The target was the basal-body rod modification protein FlgD, from Pseudomonadota.

Target sequence: MTIATDPIQNWAAQAQAAAEAQAKKDQTLGIDSFLTLMTAQLRNQDPLKPLEGTEFISQLATFGTVTGVQDMGASLETLASSLRATQTLNGATMIGRDILASADSFDHTQGGSVTGQIDVPPGTTSLQLRITDSTGAVVREIQLETAEGAQNFTWDGLRNDGTQAESDTYDIEAVATVQGETGSLEVLMSGRVSSVSLDATGTNLSLNTATLGSISMADVRRVQ

Starting minibinder sequence: SSEDRRRYEIILEGNRFIVEIIYDEDSDTLTLSLIESESDNPEIIQLAVILAYLQFEEFRRRR

In silico complex, binder last:
């Protein structure tokens, strides 16, 4: 701000204020463009595939500052060349999303429900979902349709006797008879990713969910 | 043991997010957690987490 005491000083102060206002506009436009570009990139990414190469991260590096961090340009370029940073950003795309993952146990909260999917092979004549509590007692058995293909299921959290199951860790097994032979099928459980963890190599990405605990990215079958 | 642990408040399109980032030096493990979210929109959530991560890396660079 200036004190207007002299026309020449007022001109210089006005010119400086205009330059500062233009710099703020340029910075604001850069941030808005950055947010628009990043949102578009994330919308177009397949969550089961890594973010496309260093091009996405390099675009991040060219926009510089975001709210509260003004010196990020050089740091962004350094991060863009890092395998760990690339995997970290890939892991970030999973947070807040629902996944289907291979699991044989889950954490149940009383009053809630869990969902999942079973790929039913041809020749299946019986299919039963069996849910067992932490003491080994069978708490629920659910008959499922045996049509070949993806079969969705829901456990409403009720025991066989219709009472609510307590909060606990439960085991789940899909028991099927396929072409006359009885055995277990893979169960895909649904879970919401609340956090991700990466180890030192950047190659092992774990997804943390309330219902499935910590699961490996290799066990993820679908992202919703 | 030594760890860097920070929580970041991110505001995007009027929605508040709290993102926690922990680097555990002993295990060399980085964990990103969405602690609070006022939106279920996955693109905005992901951007909030990315912005928090960038601030965390700047914090670590200055140490």
């Amino acid at each position: 701000m200036t004190i207007a005491t002299d026309p020449i000083q007022n001109w210089a102060a006005q010119a400086q204020a205009a330059a500062e206002a233009q710099a703020k506009k340029d910075q604001t436009l850069g941030i808005d463009s950055f947010l628009t570009l990043m949102t578009a990139q994330l919308r177009n990414q397949d969550p089961l595939k890594p973010l496309e190469g260093t091009e996405f991260i390099s675009q991040l590096a060219t926009f510089g500052t975001v709210t509260g961090v003004q010196d990020m340009g050089a740091s962004l370029e350094t991060l863009a060349s890092s395998l760990r940073a690339t995997q970290t950003l890939n892991g970030a795309t999973m947070i807040g999303r629902d996944i289907l993952a291979s699991a044989d146990s889950f954490d149940h909260t009383q009053g809630g429900s869990v969902t999942g999917q079973i790929d039913v092979p041809p020749g299946t004549t019986s299919l039963q979902l069996r849910i067992t509590d932490s003491t080994g007692a069978v708490v629920r058995e659910i008959q499922l349709e045996t049509a070949e293909g993806a079969q969705n299921f829901t456990w409403d959290g009720l025991r066989n006797d219709g009472t609510q199951a307590e909060s606990d860790t439960y085991d789940i097994e899909a028991v099927a008879t396929v072409q006359g032979e009885t055995g277990s099928l893979e169960v895909l459980m649904s879970g919401r990713v609340s956090s991700v963890s990466l180890d030192a190599t950047g190659t092992n990405l774990s997804l943390n969910t309330a219902t499935l605990g910590s699961i490996s990215m290799a066990d993820v079958r679908r992202v919703q | 043991s030594s760890e860097d642990r920070r929580r970041y408040e991110i505001i995007l399109e009027g929605n508040r997010f709290i993102v926690e980032i922990i680097y555990d030096e002993d295990s060399d493990t980085l964990t990103l957690s969405l602690i609070e979210s006022e939106s279920d929109n996955p693109e905005i959530i992901q951007l909030a987490v990315i912005l928090a991560y960038l601030q965390f890396e700047e914090f670590r660079r200055r140490r």

Every structure and every effect on binding described here was predicted by computation, not measured.

## Step 1: L32->T

The mutation L32->T greatly weakened predicted binding relative to the template, meaning the best design so far, here the starting sequence. In the binder's third strand, L32 had formed backbone hydrogen bonding with target V196 while its side chain lay against target T88 and V196. The variant could not be placed reliably on FlgD. Threonine is shorter and more polar, so it probably filled this nonpolar site poorly. L32 was kept.

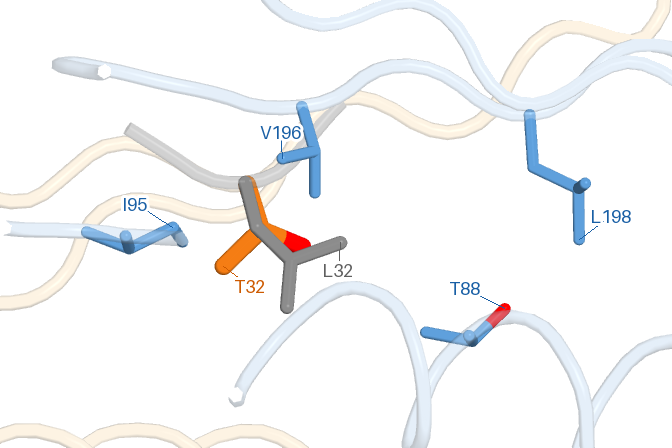
L32->T beside target T88, I95, V196 and L198, with the old side chain in gray, the new one in orange and target residues in blue. Here and below, any dashes link polar atoms that lie close in one sampled model; the description keeps to bonds found in a majority of the models.

## Step 2: T31->N, L34->I, I50->W

Put simply, T31->N, L34->I and I50->W made the modelled binder stick far less tightly. In the third strand, T31 had hydrogen-bonded to target S197, and L34 had met target I95 and S194; I50, in the binder's helix, had rested on target L42 and L89. No dependable arrangement emerged afterward. The bulky tryptophan may have crowded the interface, but no single mutation could be blamed, and the set was dropped.

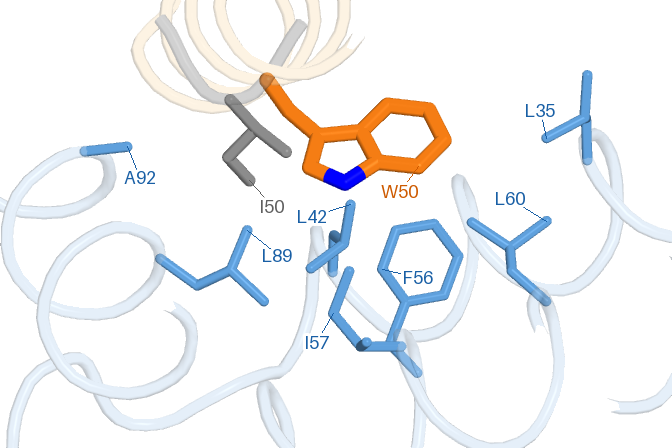
I50->W among target residues including L35, L42, L89 and A92.

## Step 3: I50->R

The binder bearing I50->R was predicted to engage FlgD less tightly than the template. Arginine still reached target L89 but not L42, and the binder shifted. Its D40 gained a salt bridge to target R192, while its L47 left target L35 and M38 and its V49 left target A92. A charged group presumably suited this hydrophobic patch badly, and I50 stayed.

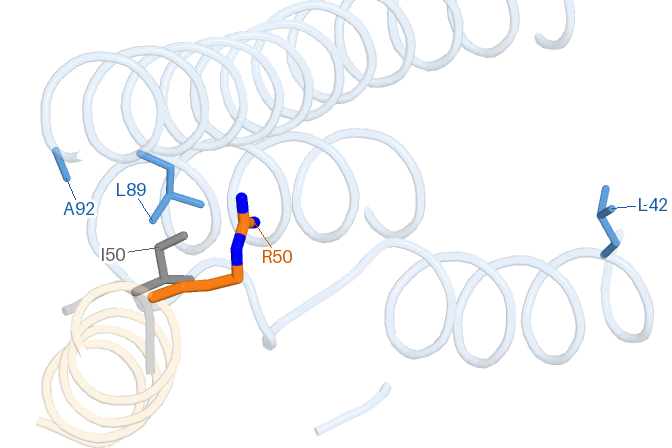
I50->R with target L42, L89 and A92.

## Step 4: I45->R, Q46->R, Y53->L

When I45->R, Q46->R and Y53->L were applied, computed binding weakened sharply. Along the binder's helix, I45 had covered target I95 and G96, Q46 had hydrogen-bonded to target T93, and Y53 had leaned on target T88 and L89. The new complex was too uncertain to interpret. Adding neighboring positive charges and removing an aromatic ring could each have hurt, and none of the mutations was kept.

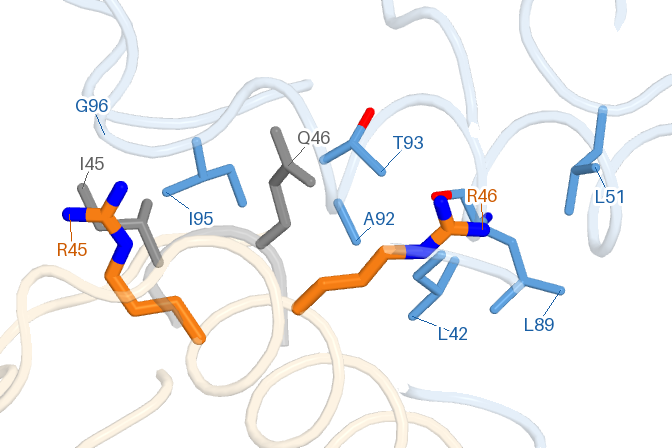
Q46->R and I45->R near target L89, A92, T93, I95 and G96.

## Step 5: D28->P

In terms of predicted binding, D28->P left the binder on par with the template. This third-strand aspartate had made a salt bridge and a backbone hydrogen bond with target R84. Proline lost both but preserved the packing and backbone bond with target A200; elsewhere, binder I50 parted from target L42. The R84 links therefore seemed dispensable, as exposed charge pairs often are. With nothing gained, the template stood.

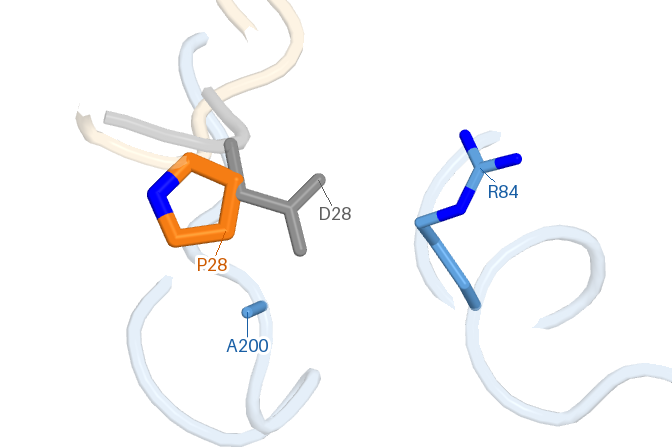
D28->P with target R84 and A200.

## Step 6: Q46->A

With Q46->A, the binder was expected to bind better. The helix glutamine had pressed against target T93 and hydrogen-bonded to its backbone. Alanine kept the packing without the bond, the binder repositioned, and its I50 lost touch with target L42. A small, helix-favoring side chain may have let the surfaces settle together more comfortably, outweighing a hydrogen bond from a long, flexible one. This variant became the template.

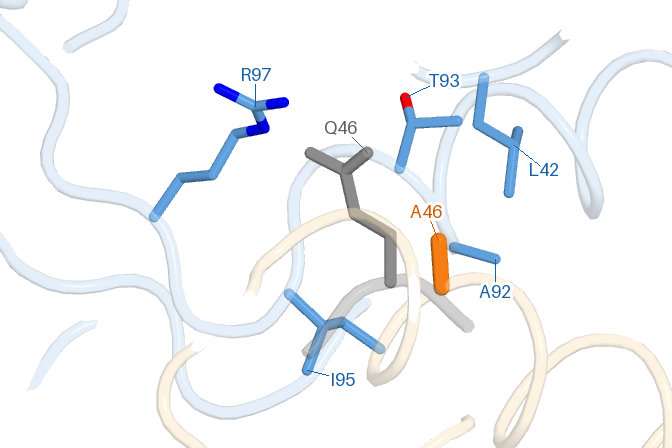
Q46->A amid target L42, A92, T93, I95 and R97.

## Step 7: I45->L

The mutation I45->L weakened predicted binding relative to the new template. From the helix, isoleucine had touched target I95; leucine touched both I95 and G96, and binder Y53 regained target L89. These added contacts did not explain the decline, a reminder that touching more residues need not mean a better fit. I45 was retained.

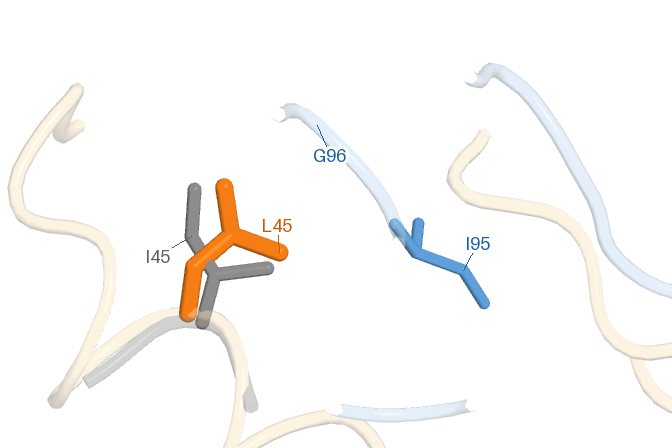
I45->L with target I95 and G96.

## Step 8: I11->S, L30->E, L32->I

Together, I11->S, L30->E and L32->I made the binder stick less tightly in the prediction. In the first strand, serine lost the faint contact I11 had with target T2 and A4. In the third, E30 kept its backbone bond to target L198 and added a salt bridge to target R84 and a hydrogen bond to T88. I32 held target V196 but traded T88 for I95, which binder I45 no longer reached. The new polar bonds perhaps failed to repay the altered packing, though the effects could not be separated. The set was discarded.

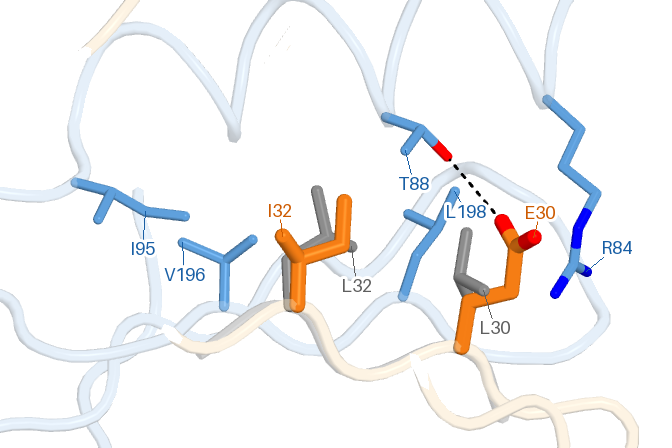
L32->I and L30->E with target R84, T88, I95, V196 and L198.

## Step 9: R62->M

The binder bearing R62->M was computed to engage FlgD as tightly as the template. Near the end of the helix, R62 had formed a salt bridge with target D71, whereas uncharged methionine found no lasting partner. The bridge from binder E43 to target R43 also disappeared. Neither pair appeared to contribute much, and the template was unchanged.

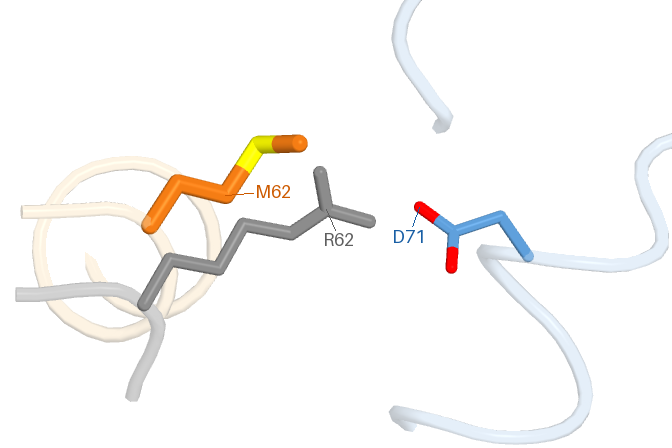
R62->M with target D71.

## Step 10: T29->K

When T29->K was applied, predicted binding persisted unchanged. Threonine and lysine alike only grazed target S197 and L198 from the third strand, suggesting that this side chain lay mostly outside the interface, where a charge is easily accommodated. Binder E43 again lost its bridge to target R43. The mutation was not adopted.

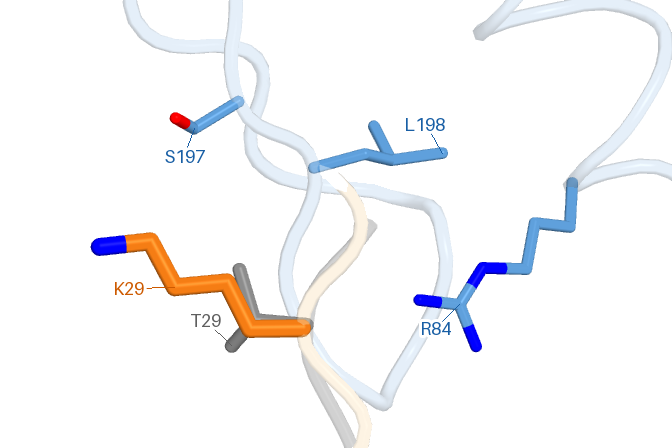
T29->K near target R84, S197 and L198.

## Step 11: L12->F

For modelled binding, L12->F put the variant level with the template. Both first-strand side chains rested on target L35, so the larger ring apparently did the same hydrophobic job. Binder L47 picked up target T39, while binder L32 lost its packing with target V196 and binder E43 its bridge to target R43. L12 remained.

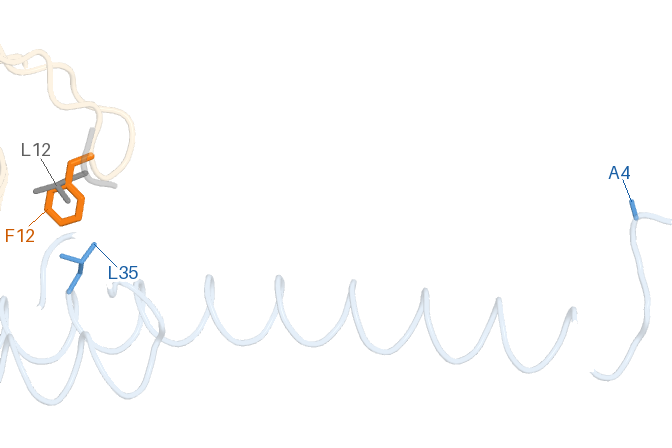
L12->F with target A4 and L35.

## Step 12: I10->N, S33->L, R62->Y

With I10->N, S33->L and R62->Y, the binder was predicted to bind worse. Position 10, in the first strand, had no stable target contact before or after. In the third strand, S33 had skimmed target S194 and S195, and leucine settled against S195. Y62 gave up the bridge to target D71, a loss tolerated in step 9. Polar asparagine might have disturbed the binder's own core, but the contacts left the cause open. The template stood.

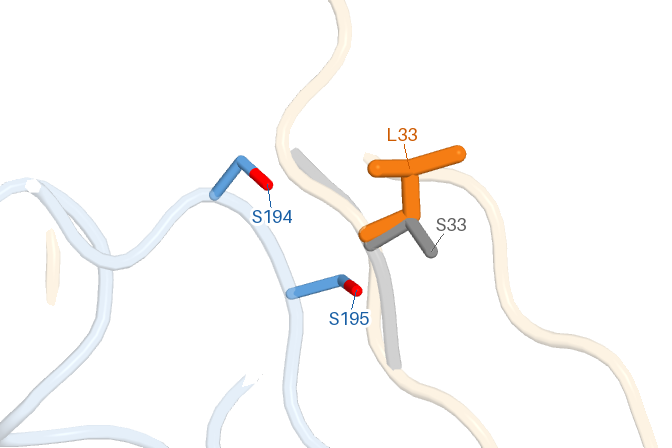
S33->L beside target S194 and S195.

## Step 13: I11->V

The mutation I11->V left computed binding about the same. I11 had only brushed target T2 and A4, and the shorter valine made no consistent contact. The binder shifted, its Y53 gaining target L89 and its L32 losing packing with target V196. This first-strand position seemed peripheral, and valine was not carried forward.

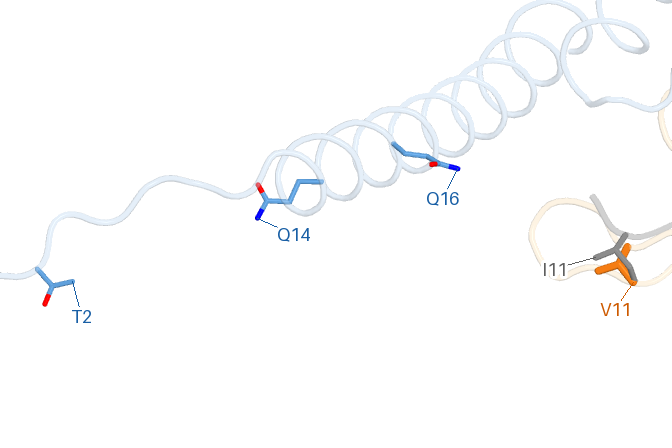
I11->V with target T2, Q14 and Q16.

## Step 14: T31->K, L32->P, I45->K

Put simply, T31->K, L32->P and I45->K made the predicted grip on FlgD far looser. T31 had bonded to target S197, L32 had paired with target V196, and I45 had sat against target I95. No trustworthy placement remained. Proline lacks the backbone hydrogen used in strand pairing, and lysine brings charge to a nonpolar contact, so several causes were plausible. The set was rejected.

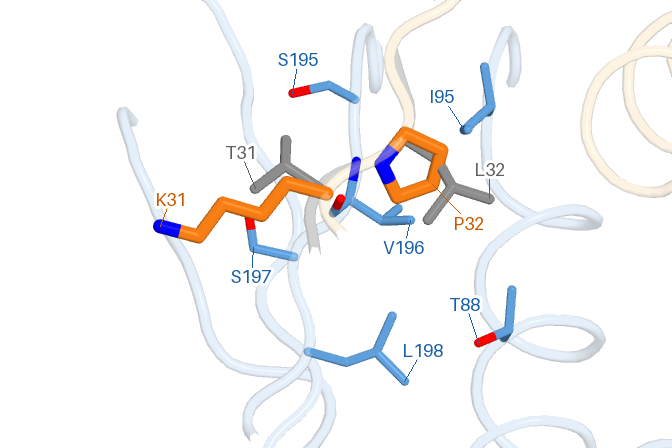
L32->P and T31->K, with the variant laid onto the earlier design's pose, near target T88, I95 and S195 to L198.

## Step 15: Q55->S

The binder bearing Q55->S was expected to hold FlgD about as tightly as the template. The helix glutamine had scarcely reached target M72, and serine had no steady partner, while binder Y53 gained target L89. Shortening so marginal a side chain presumably cost little. Q55 stayed.

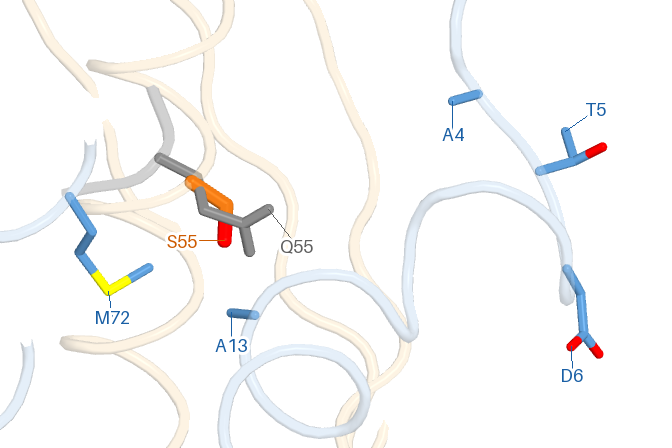
Q55->S with target A4, T5, D6, A13 and M72.

## Step 16: R62->V

When R62->V was applied, modelled affinity held steady. Valine lost the salt bridge to target D71 and made no regular contact of its own; binder Y53 again met target L89. As with methionine, the result suggested that this end of the helix did not need its charge. The template was retained.

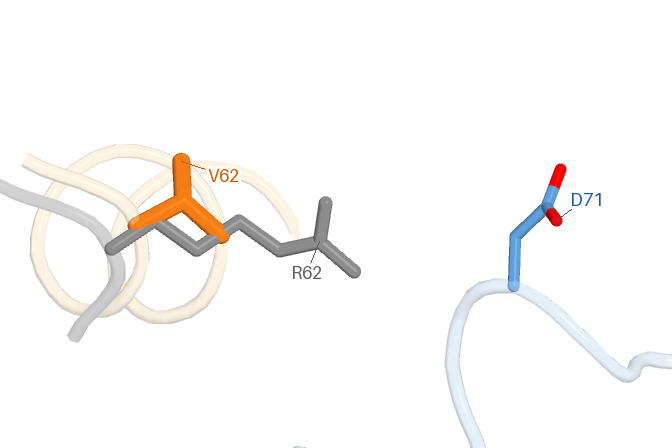
R62->V with target D71.

## Step 17: E9->A

In predicted binding, E9->A made the variant comparable to the template. The first-strand glutamate had made only glancing contact with target A4, and alanine made none that lasted. Binder E58 also lost its hydrogen bond to target S75, so neither interaction looked important. E9 was kept.

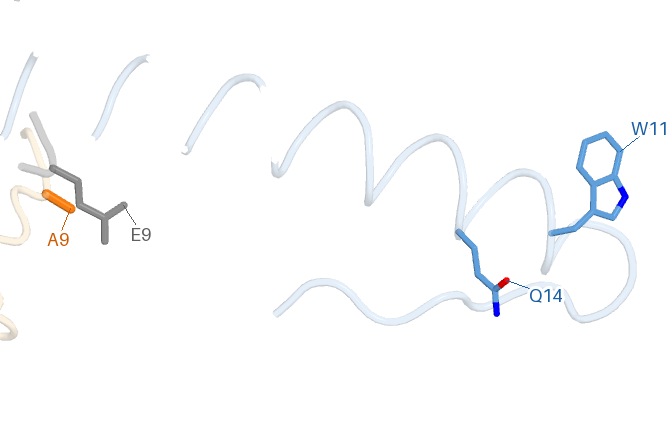
E9->A with target W11 and Q14.

## Step 18: T29->I, L47->E, L54->F

With T29->I, L47->E and L54->F, the binder was predicted to bind better. In the third strand, I29 lightly touched target D199 as well as S197 and L198. In the helix, E47 gave up leucine's contact with target M38, and position 54 moved from target L76 to L89. The binder shifted, separating its E43 from target L42, its R61 from target S75 and its R62 from target D71. The phenylalanine ring may have extended the hydrophobic cluster around target L89, but no variant isolated its contribution. All three mutations entered the template.

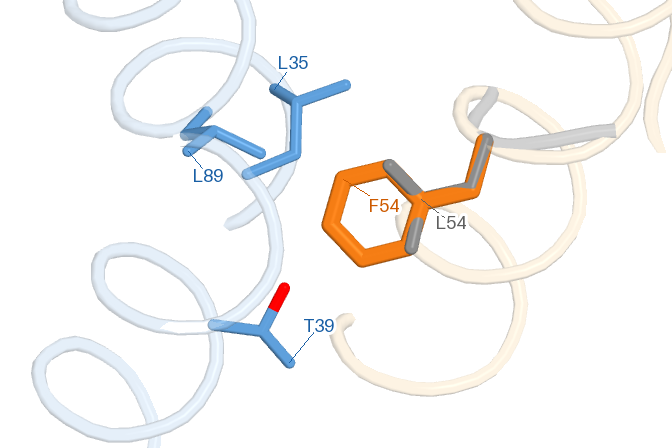
L54->F, with the old binder laid onto the new pose, near target L35, T39 and L89.

## The resulting design

The best design overall carried T29->I, Q46->A, L47->E and L54->F. It was predicted to bind far better than the starting design, with a confidently modelled interface.

Final sequence: SSEDRRRYEIILEGNRFIVEIIYDEDSDILTLSLIESESDNPEIIAEAVILAYFQFEEFRRRR

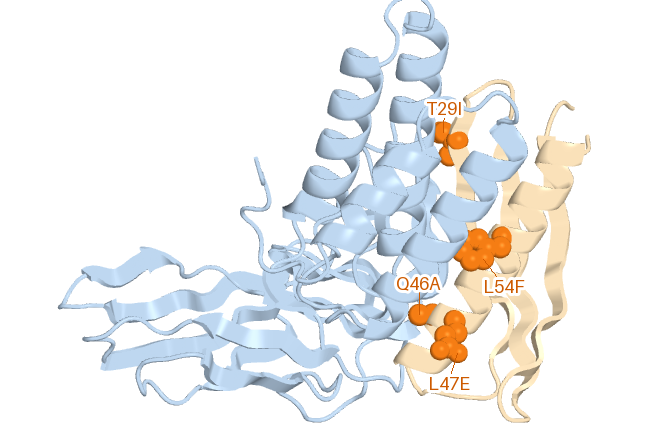
The whole final complex, with the target in pale blue, the binder in pale orange and the side chains that differ from the start as orange spheres.

The predictions favored a binder that held FlgD with a strand and a helix. In the strand, binder D28, L30, L32 and L34 paired through their backbones with target A200, L198, V196 and S194, and binder T31 hydrogen-bonded to target S197. Leucine was favored at position 32, where it also covered target T88 and V196.

The helix supplied a largely nonpolar face. Binder P42 met target R97, I45 and V49 covered target I95, and I50, Y53 and F54 gathered around target L89. The predictions preferred isoleucine to leucine at 45, small alanine to glutamine at 46, and isoleucine to arginine at 50. An aromatic ring at 54 was supported only as part of a combination.

The changes to avoid were a short polar residue at binder position 32 and a positive charge at 50. Proline at 32, tryptophan at 50 and positive charges at 45 or 46 also looked risky, although they were tried only alongside other mutations. Single changes at binder positions 9, 11, 12, 28, 29, 55 and 62 made little predicted difference, suggesting that strand pairing and well-fitted nonpolar side chains mattered more than peripheral salt bridges.